Biochemist: A tyrosine on one of the target's helices overlooks the binding site, with a strand nearby. The target is the acid stress-induced BolA-like protein IbaG/YrbA from Permianibacter: MAISVEALQQRVQQAFPGDSVNATGDGYHFQLTVVSERFDGLRTVQRQQKVYAIVNDWIANGELHALTMKTLTPSEAAS

The starting nanobody, numbered sequentially along its chain, is: QVQLQESGGGLVQAGGSLRLTCALSERDSSIHILGWFRQPPGKEREFVASLTLSSGTTHYTDSVKGRFTISRDNAENTLYLQMNSLKTEDTAVYYCAAFLWRPGDEAELKFYWGQGTQVTVSS

Predicted complex (target, then binder):
């Protein structure tokens, strides 16, 4: 069974309390943007690894098939 | 781009066995999960089994647990699905799948699919 946009939004938001999290999608391909000061000083792949770890169980059990992610600091998002 | 080639499908009587093989065209460090999906007649593609490469952890949909086994030959760059005690409801096109994580400014994570191999289980 595939996940919903709402489930993705909620789980990622719980992992980034107080940060800007936006999830969209059509039920098959999802887009996720996370803006967090916790990304400051991290390379892009390190940020993506943190987000991947939050959802990897859904990927492994076939509930999440496709995801595009952006991981920004607040400074990067304001540009 | 990784290419996936399935083989081993065919016609089999209920209670029988088949072994599906998926050849991957090249090693690709972006692959994190290998898996099998299937599309029964008139239904959407559904998850069957997966293997997480970093841990060796496997997952199976409930209807195949105890009957199907996913495995990998690291040296041959090959994924297998051993299907035992086949039932008519296992009739489907079976797809090999690879979950790739391509990093970049905007990361793309998705399954890539083979063309599929038909499995038909007769009563």
């Amino acid at each position: 069974m595939a996940i919903s946009v709402e489930a993705l939004q909620q789980r990622v938001q719980q992992a980034f309390p107080g940060d800007s999290v936006n999830a969209t999608g059509d039920g098959y391909h999802f887009q996720l943007t996370v803006v967090s000061e916790r990304f400051d000083g991290l390379r892009t792949v390190q940020r993506q690894q943190k987000v991947y770890a939050i959802v990897n169980d859904w990927i492994a059990n076939g509930e999440l098939h496709a995801l595009t992610m952006k991981t920004l600091t607040p400074s990067e998002a304001a540009s | 781009q990784v290419q996936l080639q399935e083989s081993g499908g065919g016609l089999v009587q209920a209670g029988g066995s088949l072994r599906l093989t998926c050849a991957l065209s090249e090693r690709d460090s972006s692959i994190h999960i290998l898996g099998w999906f299937r599309q029964p007649p008139g239904k959407e593609r559904e998850f069957v089994a997966s293997l997480t490469l970093s841990s060796g952890t496997t997952h199976y949909t409930d209807s195949v647990k105890g009957r199907f086994t996913i495995s990998r030959d690291n040296a041959e760059n090959t994924l297998y699905l051993q299907m035992n005690s086949l039932k008519t409801e296992d009739t489907a096109v079976y797809y090999c799948a690879a979950f790739l994580w391509r990093p970049g400014d905007e990361a793309e994570l998705k399954f890539y699919w083979g063309q599929g191999t038909q499995v038909t289980v007769s009563s």

How do they meet?

Structural biologist: The binder's CDR3 pairs backbone to backbone with target His65, Leu67 and Met69, and lays side chains against that tyrosine, Tyr52. All structures and effects here are model predictions, untested by experiment. Each mutant is compared with the template, the best design so far.

Biochemist: Is F111S predicted to bind more strongly?

Structural biologist: No, far more weakly. In CDR3, Phe111 rests against target Ile59 and His65 and hydrogen-bonds to the latter's backbone. With serine, no reliable pose emerges, suggesting that the backbone pairing needs a large side chain's support.

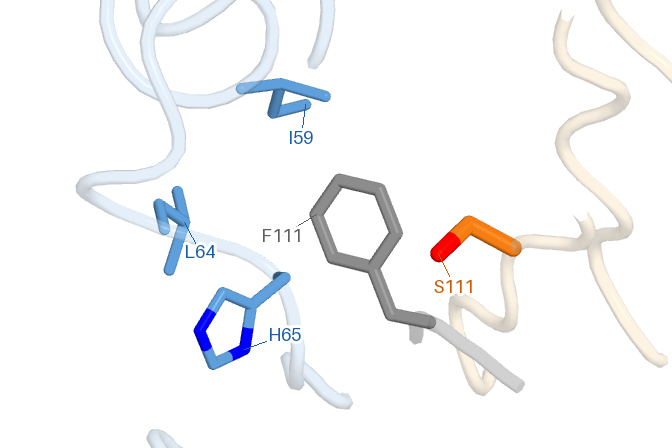
F111S beside target Ile59, Leu64 and His65, with the old side chain gray, the new one orange and target residues blue. Here and below, any dashes link polar atoms that lie close in one sampled model; the discussion ignores those that don't recur across predictions.

Biochemist: Does G104P/F111E show enhanced affinity?

Structural biologist: No, predicted affinity is greatly diminished, and the docking is uncertain. Proline could disturb the CDR3 backbone where Gly104 bonds to target Gln48, while glutamate brings charge toward the target's nonpolar Ile59. Either could be responsible.

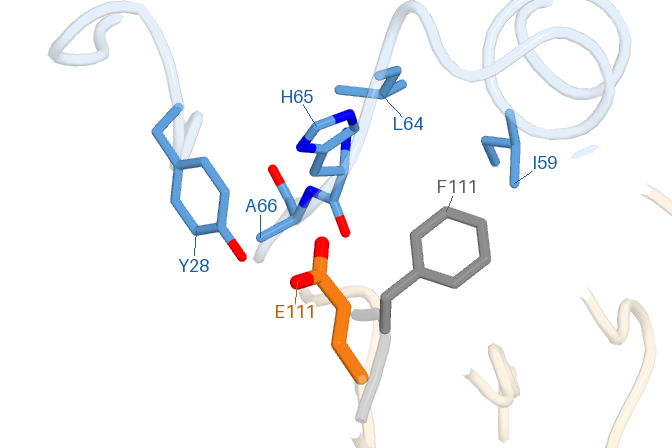
F111E laid onto the template's pose, near target Ile59, Leu64 and His65.

Biochemist: Is W101F likely to hurt the interaction?

Structural biologist: No, it probably stays the same, so the template stands. Like tryptophan, this CDR3 phenylalanine lies against target Gln48, Gln49 and Tyr52, so the smaller ring seems sufficient. The binder's framework Phe37 also reaches target Gly62.

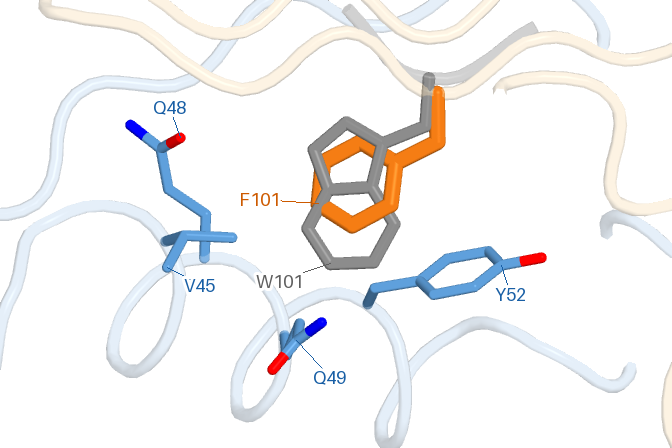
W101F with target Val45, Gln48, Gln49 and Tyr52.

Biochemist: Can L109F out-bind the template?

Structural biologist: No, it is predicted to fall short. CDR3's Leu109 nestles among target Tyr52, Leu67 and Met69, pairing with Leu67's backbone. The mutant cannot be placed confidently; a rigid ring may fit poorly between helix and strand.

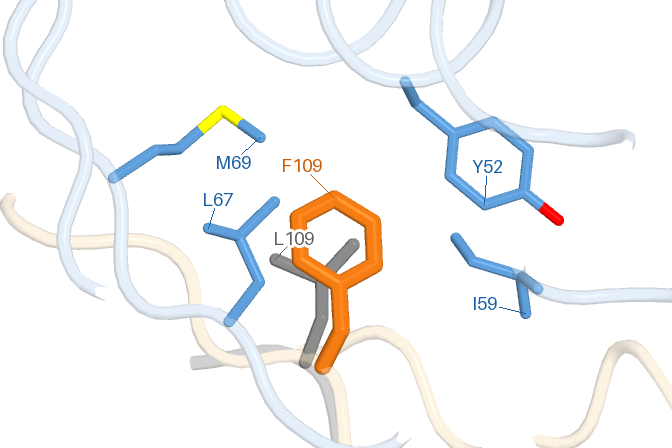
L109F among target Tyr52, Ile59, Leu67 and Met69.

Biochemist: Is H32I/A107V expected to bind more strongly?

Structural biologist: No, more weakly, with no dependable pose. His32 in CDR1 only grazes target Tyr52, while Ala107 in CDR3 touches target Gln48 and pairs with Met69. Valine might crowd that junction, but the edits cannot be separated.

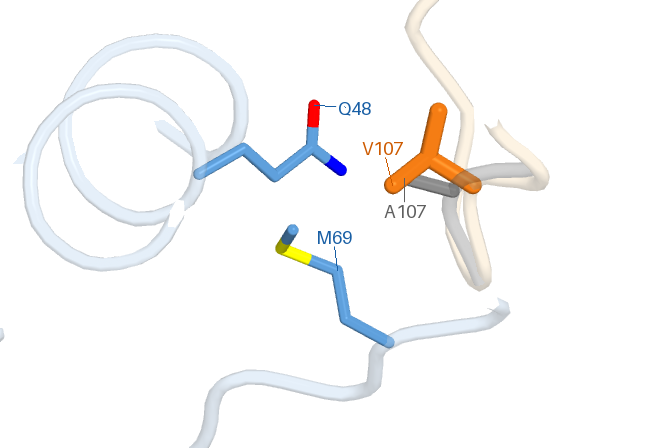
A107V beside target Gln48 and Met69.

Biochemist: Does F99L/E108M enhance affinity?

Structural biologist: No, predicted affinity drops sharply and the binding mode is unresolved. In CDR3, Phe99 leans on target Ile59, whereas Glu108 just brushes target Leu67. Losing the ring is a plausible cause, though unproven.

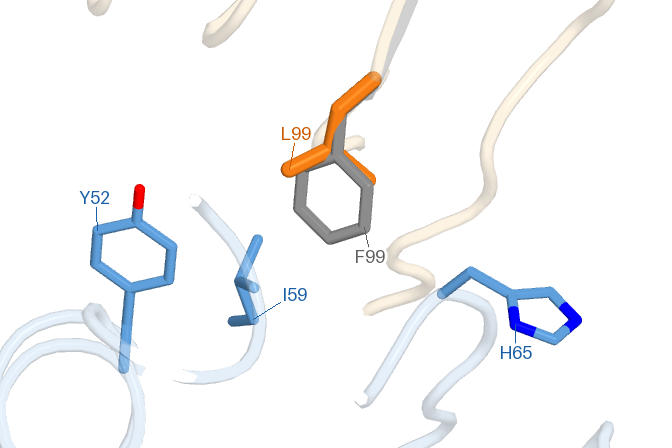
F99L near target Tyr52, Ile59 and His65.

Biochemist: Would F111G hurt the interaction?

Structural biologist: Yes, it likely does, and no convincing pose remains. Glycine has no side chain to cover target Ile59 and His65. Why it fares less badly than serine is unclear.

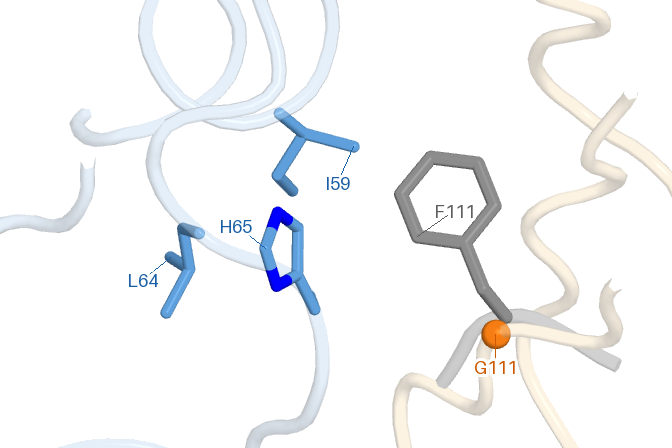
F111G beside target Ile59, Leu64 and His65.

Biochemist: Can G104T/F111W outperform the template?

Structural biologist: Yes, it is predicted to, and it becomes the template. Thr104 keeps the backbone bond to target Gln48. Trp111 holds target His65 through side chain and backbone, though it leaves Ile59. Binder Glu108 gains target His29, while binder Ala107, Leu109 and Trp113 lose, respectively, packing with target Gln48, packing with Leu67 and a hydrogen bond to Tyr28. The larger ring may suit this site, but neither edit earns sole credit.

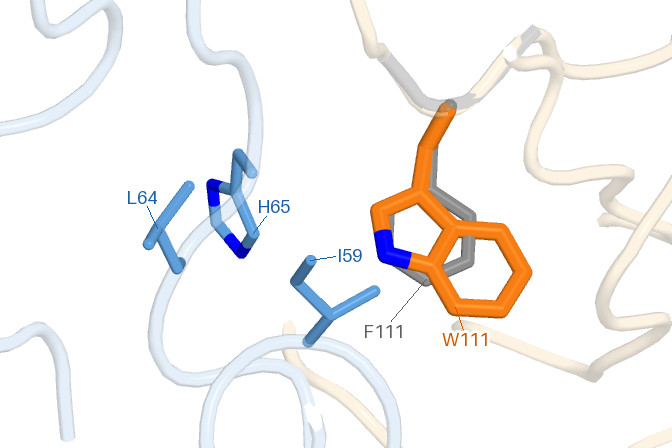
F111W with target Ile59, Leu64 and His65.

Biochemist: Is W101F/E106Y predicted to bind more tightly?

Structural biologist: No, much more weakly, without a trustworthy pose. In this template, Trp101 also hydrogen-bonds to target Gln48, and CDR3's Glu106 lies against target Thr68 and Lys70. Since W101F was neutral earlier, suspicion falls on removing a negative charge beside that lysine, though the background has changed.

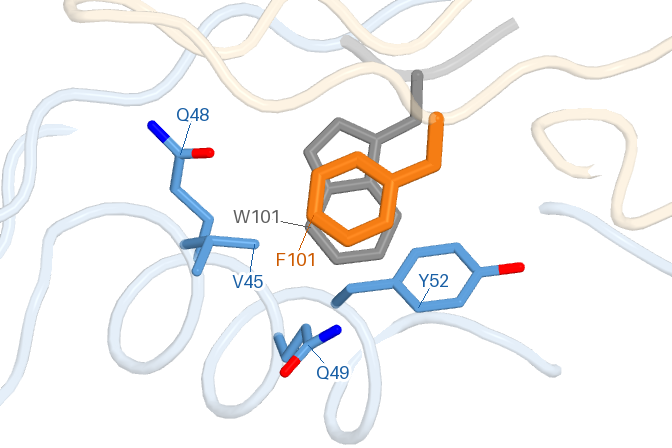
W101F near target Val45, Gln48, Gln49 and Tyr52.

Biochemist: Does W101F/T104G show enhanced affinity?

Structural biologist: Yes, predicted affinity is enhanced, so this is the new template. Phe101 gives up the hydrogen bond to target Gln48 but still covers Gln48, Gln49 and Tyr52, and Gly104 retains its backbone bond. Binder His32 now packs against and hydrogen-bonds to target Tyr52, Ala107 regains target Gln48, and Glu108 leaves target His29. The pair may let the loops settle more snugly.

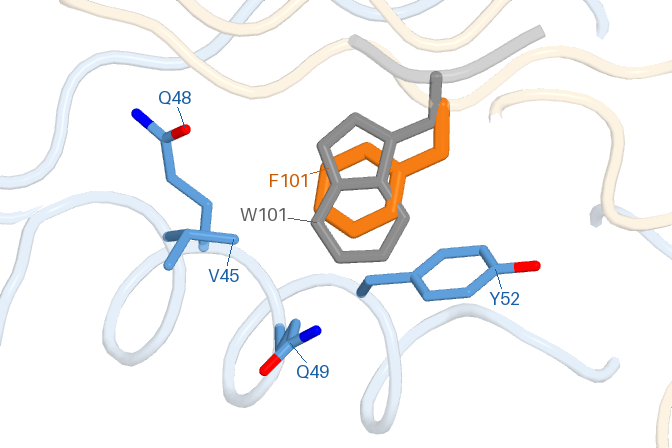
W101F against target Val45, Gln48, Gln49 and Tyr52.

Biochemist: Is H32R likely to be harmful?

Structural biologist: No, the interaction probably stays about the same, and the template keeps histidine. Arginine only skims target Gln49 and Tyr52, so histidine's hydrogen bond and packing with Tyr52 appear dispensable.

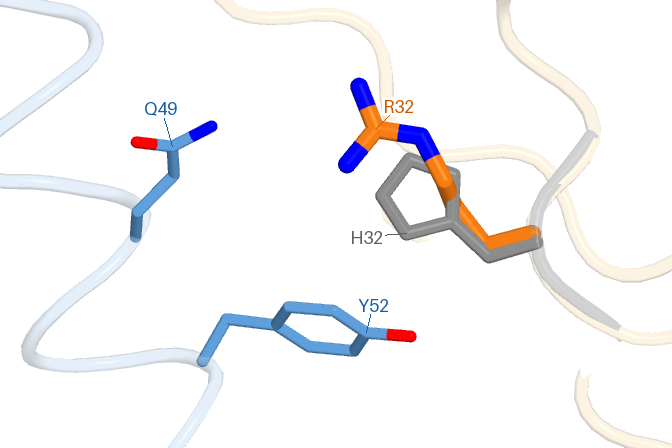
H32R near target Gln49 and Tyr52.

Biochemist: Can F101M/K110R out-bind the template?

Structural biologist: No, it is expected to fall far short. Met101 keeps target Gln48 and Gln49 but loses Tyr52, while Arg110 touches target Ala66 as lysine did. Hydrogen bonds from binder His32 to target Tyr52 and from binder Trp111 to target Ile59's backbone disappear. A flat ring may cover the helix better, although arginine could contribute to the loss.

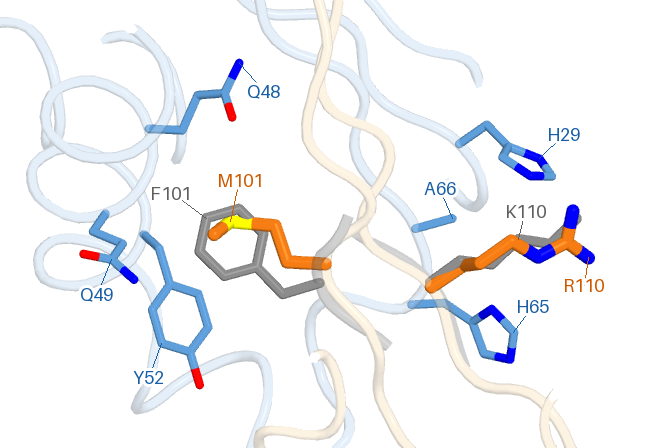
F101M/K110R with target Gln48, Gln49, Tyr52, His65 and Ala66.

Biochemist: Is P103V/G104R predicted to bind more strongly?

Structural biologist: No, far more weakly. Both CDR3 positions keep their contacts, 103 with target Val45 and 104 with Gln48. Binder Ala107 adds packing with target Met69, and His32 loses target Tyr52. These shifts hardly explain the drop; the proline-glycine pair may favor the loop's bound shape.

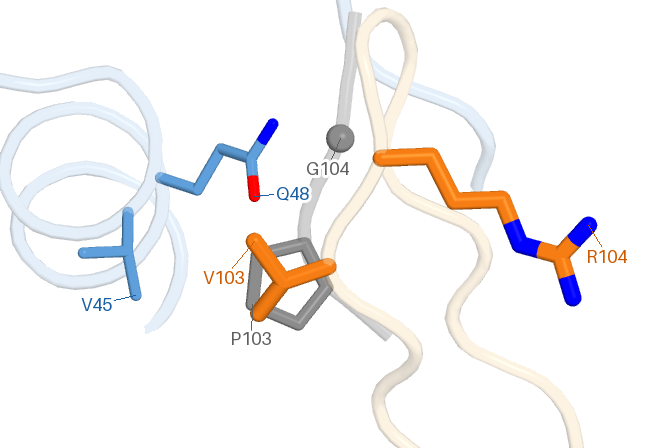
P103V/G104R beside target Val45 and Gln48.

Biochemist: Does L109I/W111F improve affinity?

Structural biologist: No, modelled affinity is greatly diminished and the placement is unreliable. Isoleucine branches closer to the backbone and may fit poorly among target Tyr52, Leu67 and Met69. Phenylalanine cannot make Trp111's hydrogen bond to target Ile59, but the starting design docks with Phe111, making isoleucine the likelier suspect.

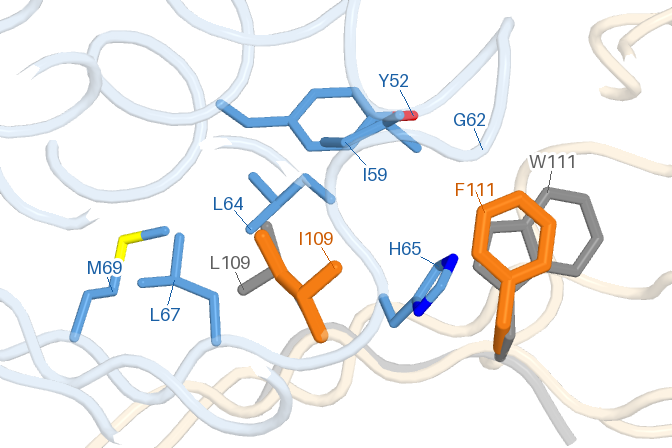
L109I/W111F among target Tyr52, Ile59, His65, Leu67 and Met69.

Biochemist: Is I33P/E108M likely to hurt binding?

Structural biologist: Yes, it probably does. In CDR1, Ile33 touches target Ile59 and Ala60; proline keeps only Ile59, and neighboring His32 loses target Tyr52. Met108 reaches target His29, where glutamate only brushed Leu67. Proline may distort CDR1, though its effect is not isolated.

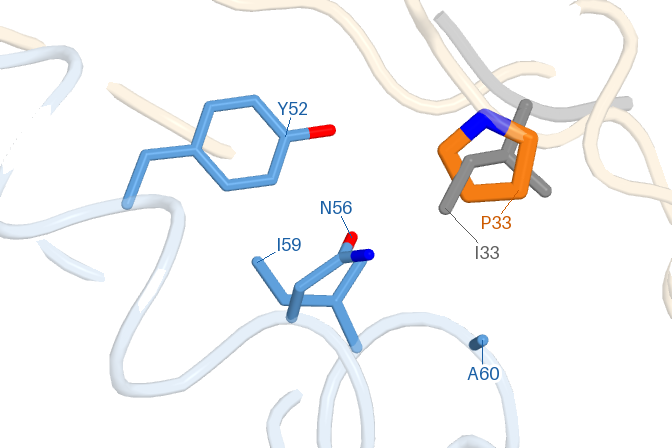
I33P near target Tyr52, Asn56, Ile59 and Ala60.

Biochemist: Can G104S/D105T beat the template?

Structural biologist: No, it is predicted to fall well short. Ser104 keeps the backbone bond to target Gln48, while Thr105 stays peripheral and loses aspartate's faint contact with target Lys70. Binder Leu109 loses packing with target Leu67, Trp111 its bond to target Ile59, and Trp113 its contact with target His65, which binder Phe37 picks up. Changing the turn may unsettle the rest of CDR3.

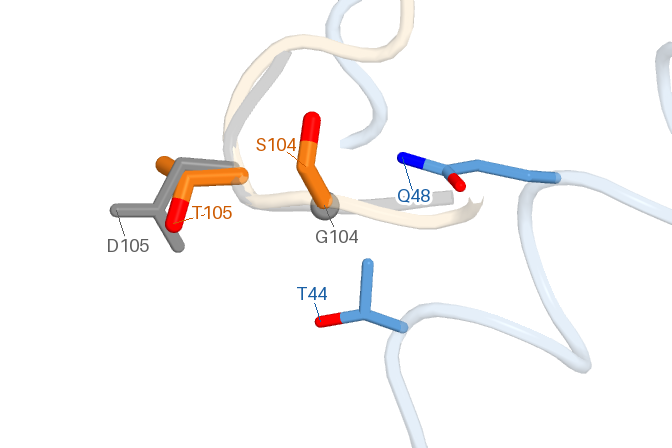
G104S/D105T beside target Thr44 and Gln48.

Biochemist: Is L109F expected to bind more strongly on this template?

Structural biologist: No, much more weakly. The ring keeps target Leu67 and Met69 and the backbone pairing, but trades Tyr52 for Gln48. Binder Trp111 also loses its bond to target Ile59. Again, the space seems shaped for leucine.

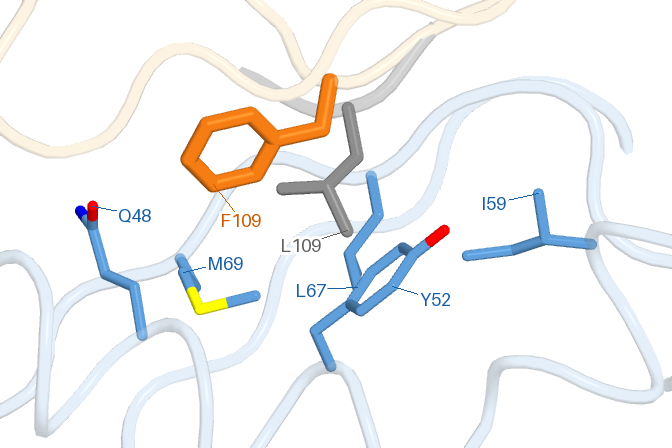
L109F among target Gln48, Tyr52, Ile59, Leu67 and Met69.

Biochemist: Does F99Y show enhanced affinity?

Structural biologist: No, predicted affinity is far lower. Phe99 here touches target Tyr52 and Ile59, whereas tyrosine keeps only Ile59. The added hydroxyl may be hard to accommodate in this largely nonpolar spot.

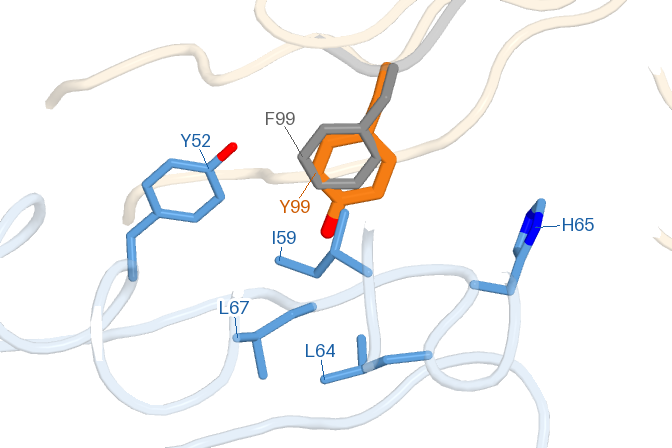
F99Y with target Tyr52, Ile59, Leu64, His65 and Leu67.

Biochemist: Is I33V likely to hurt the interaction?

Structural biologist: No, it is predicted to help, and it is carried forward. Valine only grazes target Tyr52 and Ile59, where isoleucine pressed on Ile59 and Ala60. The hydrogen bonds from binder His32 and Trp111 to target Tyr52 and Ile59 also vanish. The contacts do not explain the gain, and they caution against blaming earlier losses on those bonds alone.

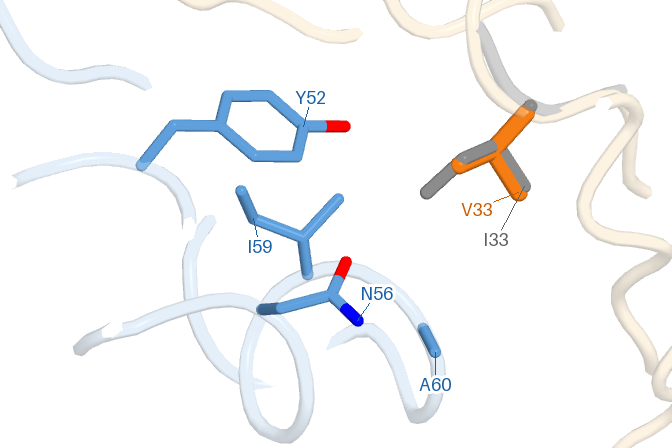
I33V near target Tyr52, Asn56, Ile59 and Ala60.

Biochemist: Which design is best overall?

Structural biologist: The one carrying I33V/W101F/F111W, which has a confidently modelled interface and is predicted to bind far better than the start. Its sequence is: QVQLQESGGGLVQAGGSLRLTCALSERDSSIHVLGWFRQPPGKEREFVASLTLSSGTTHYTDSVKGRFTISRDNAENTLYLQMNSLKTEDTAVYYCAAFLFRPGDEAELKWYWGQGTQVTVSS

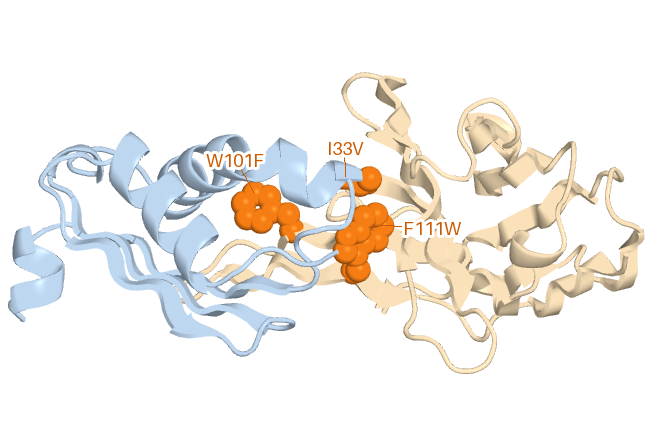
The final complex, target pale blue and binder pale orange, with side chains that differ from the start as orange spheres.

Biochemist: So what does this target want from a binder?

Structural biologist: The predictions favor a CDR3 whose residues 107, 109 and 111 pair with the backbone of target Met69, Leu67 and His65. Around target Tyr52, they favor leucine at 109, phenylalanine at 99 and an aromatic ring at 101. Position 111 wants a large aromatic against target His65, with tryptophan in the best design. In CDR1, valine is preferred to isoleucine at 33, and 32 tolerates arginine.

On evidence from paired edits only, they also favor keeping the binder's Pro103-Gly104-Asp105 turn, Glu106 beside target Lys70, and a small Ala107. They argue against tiny side chains at 111, phenylalanine at 109 and a hydroxyl on the ring at 99.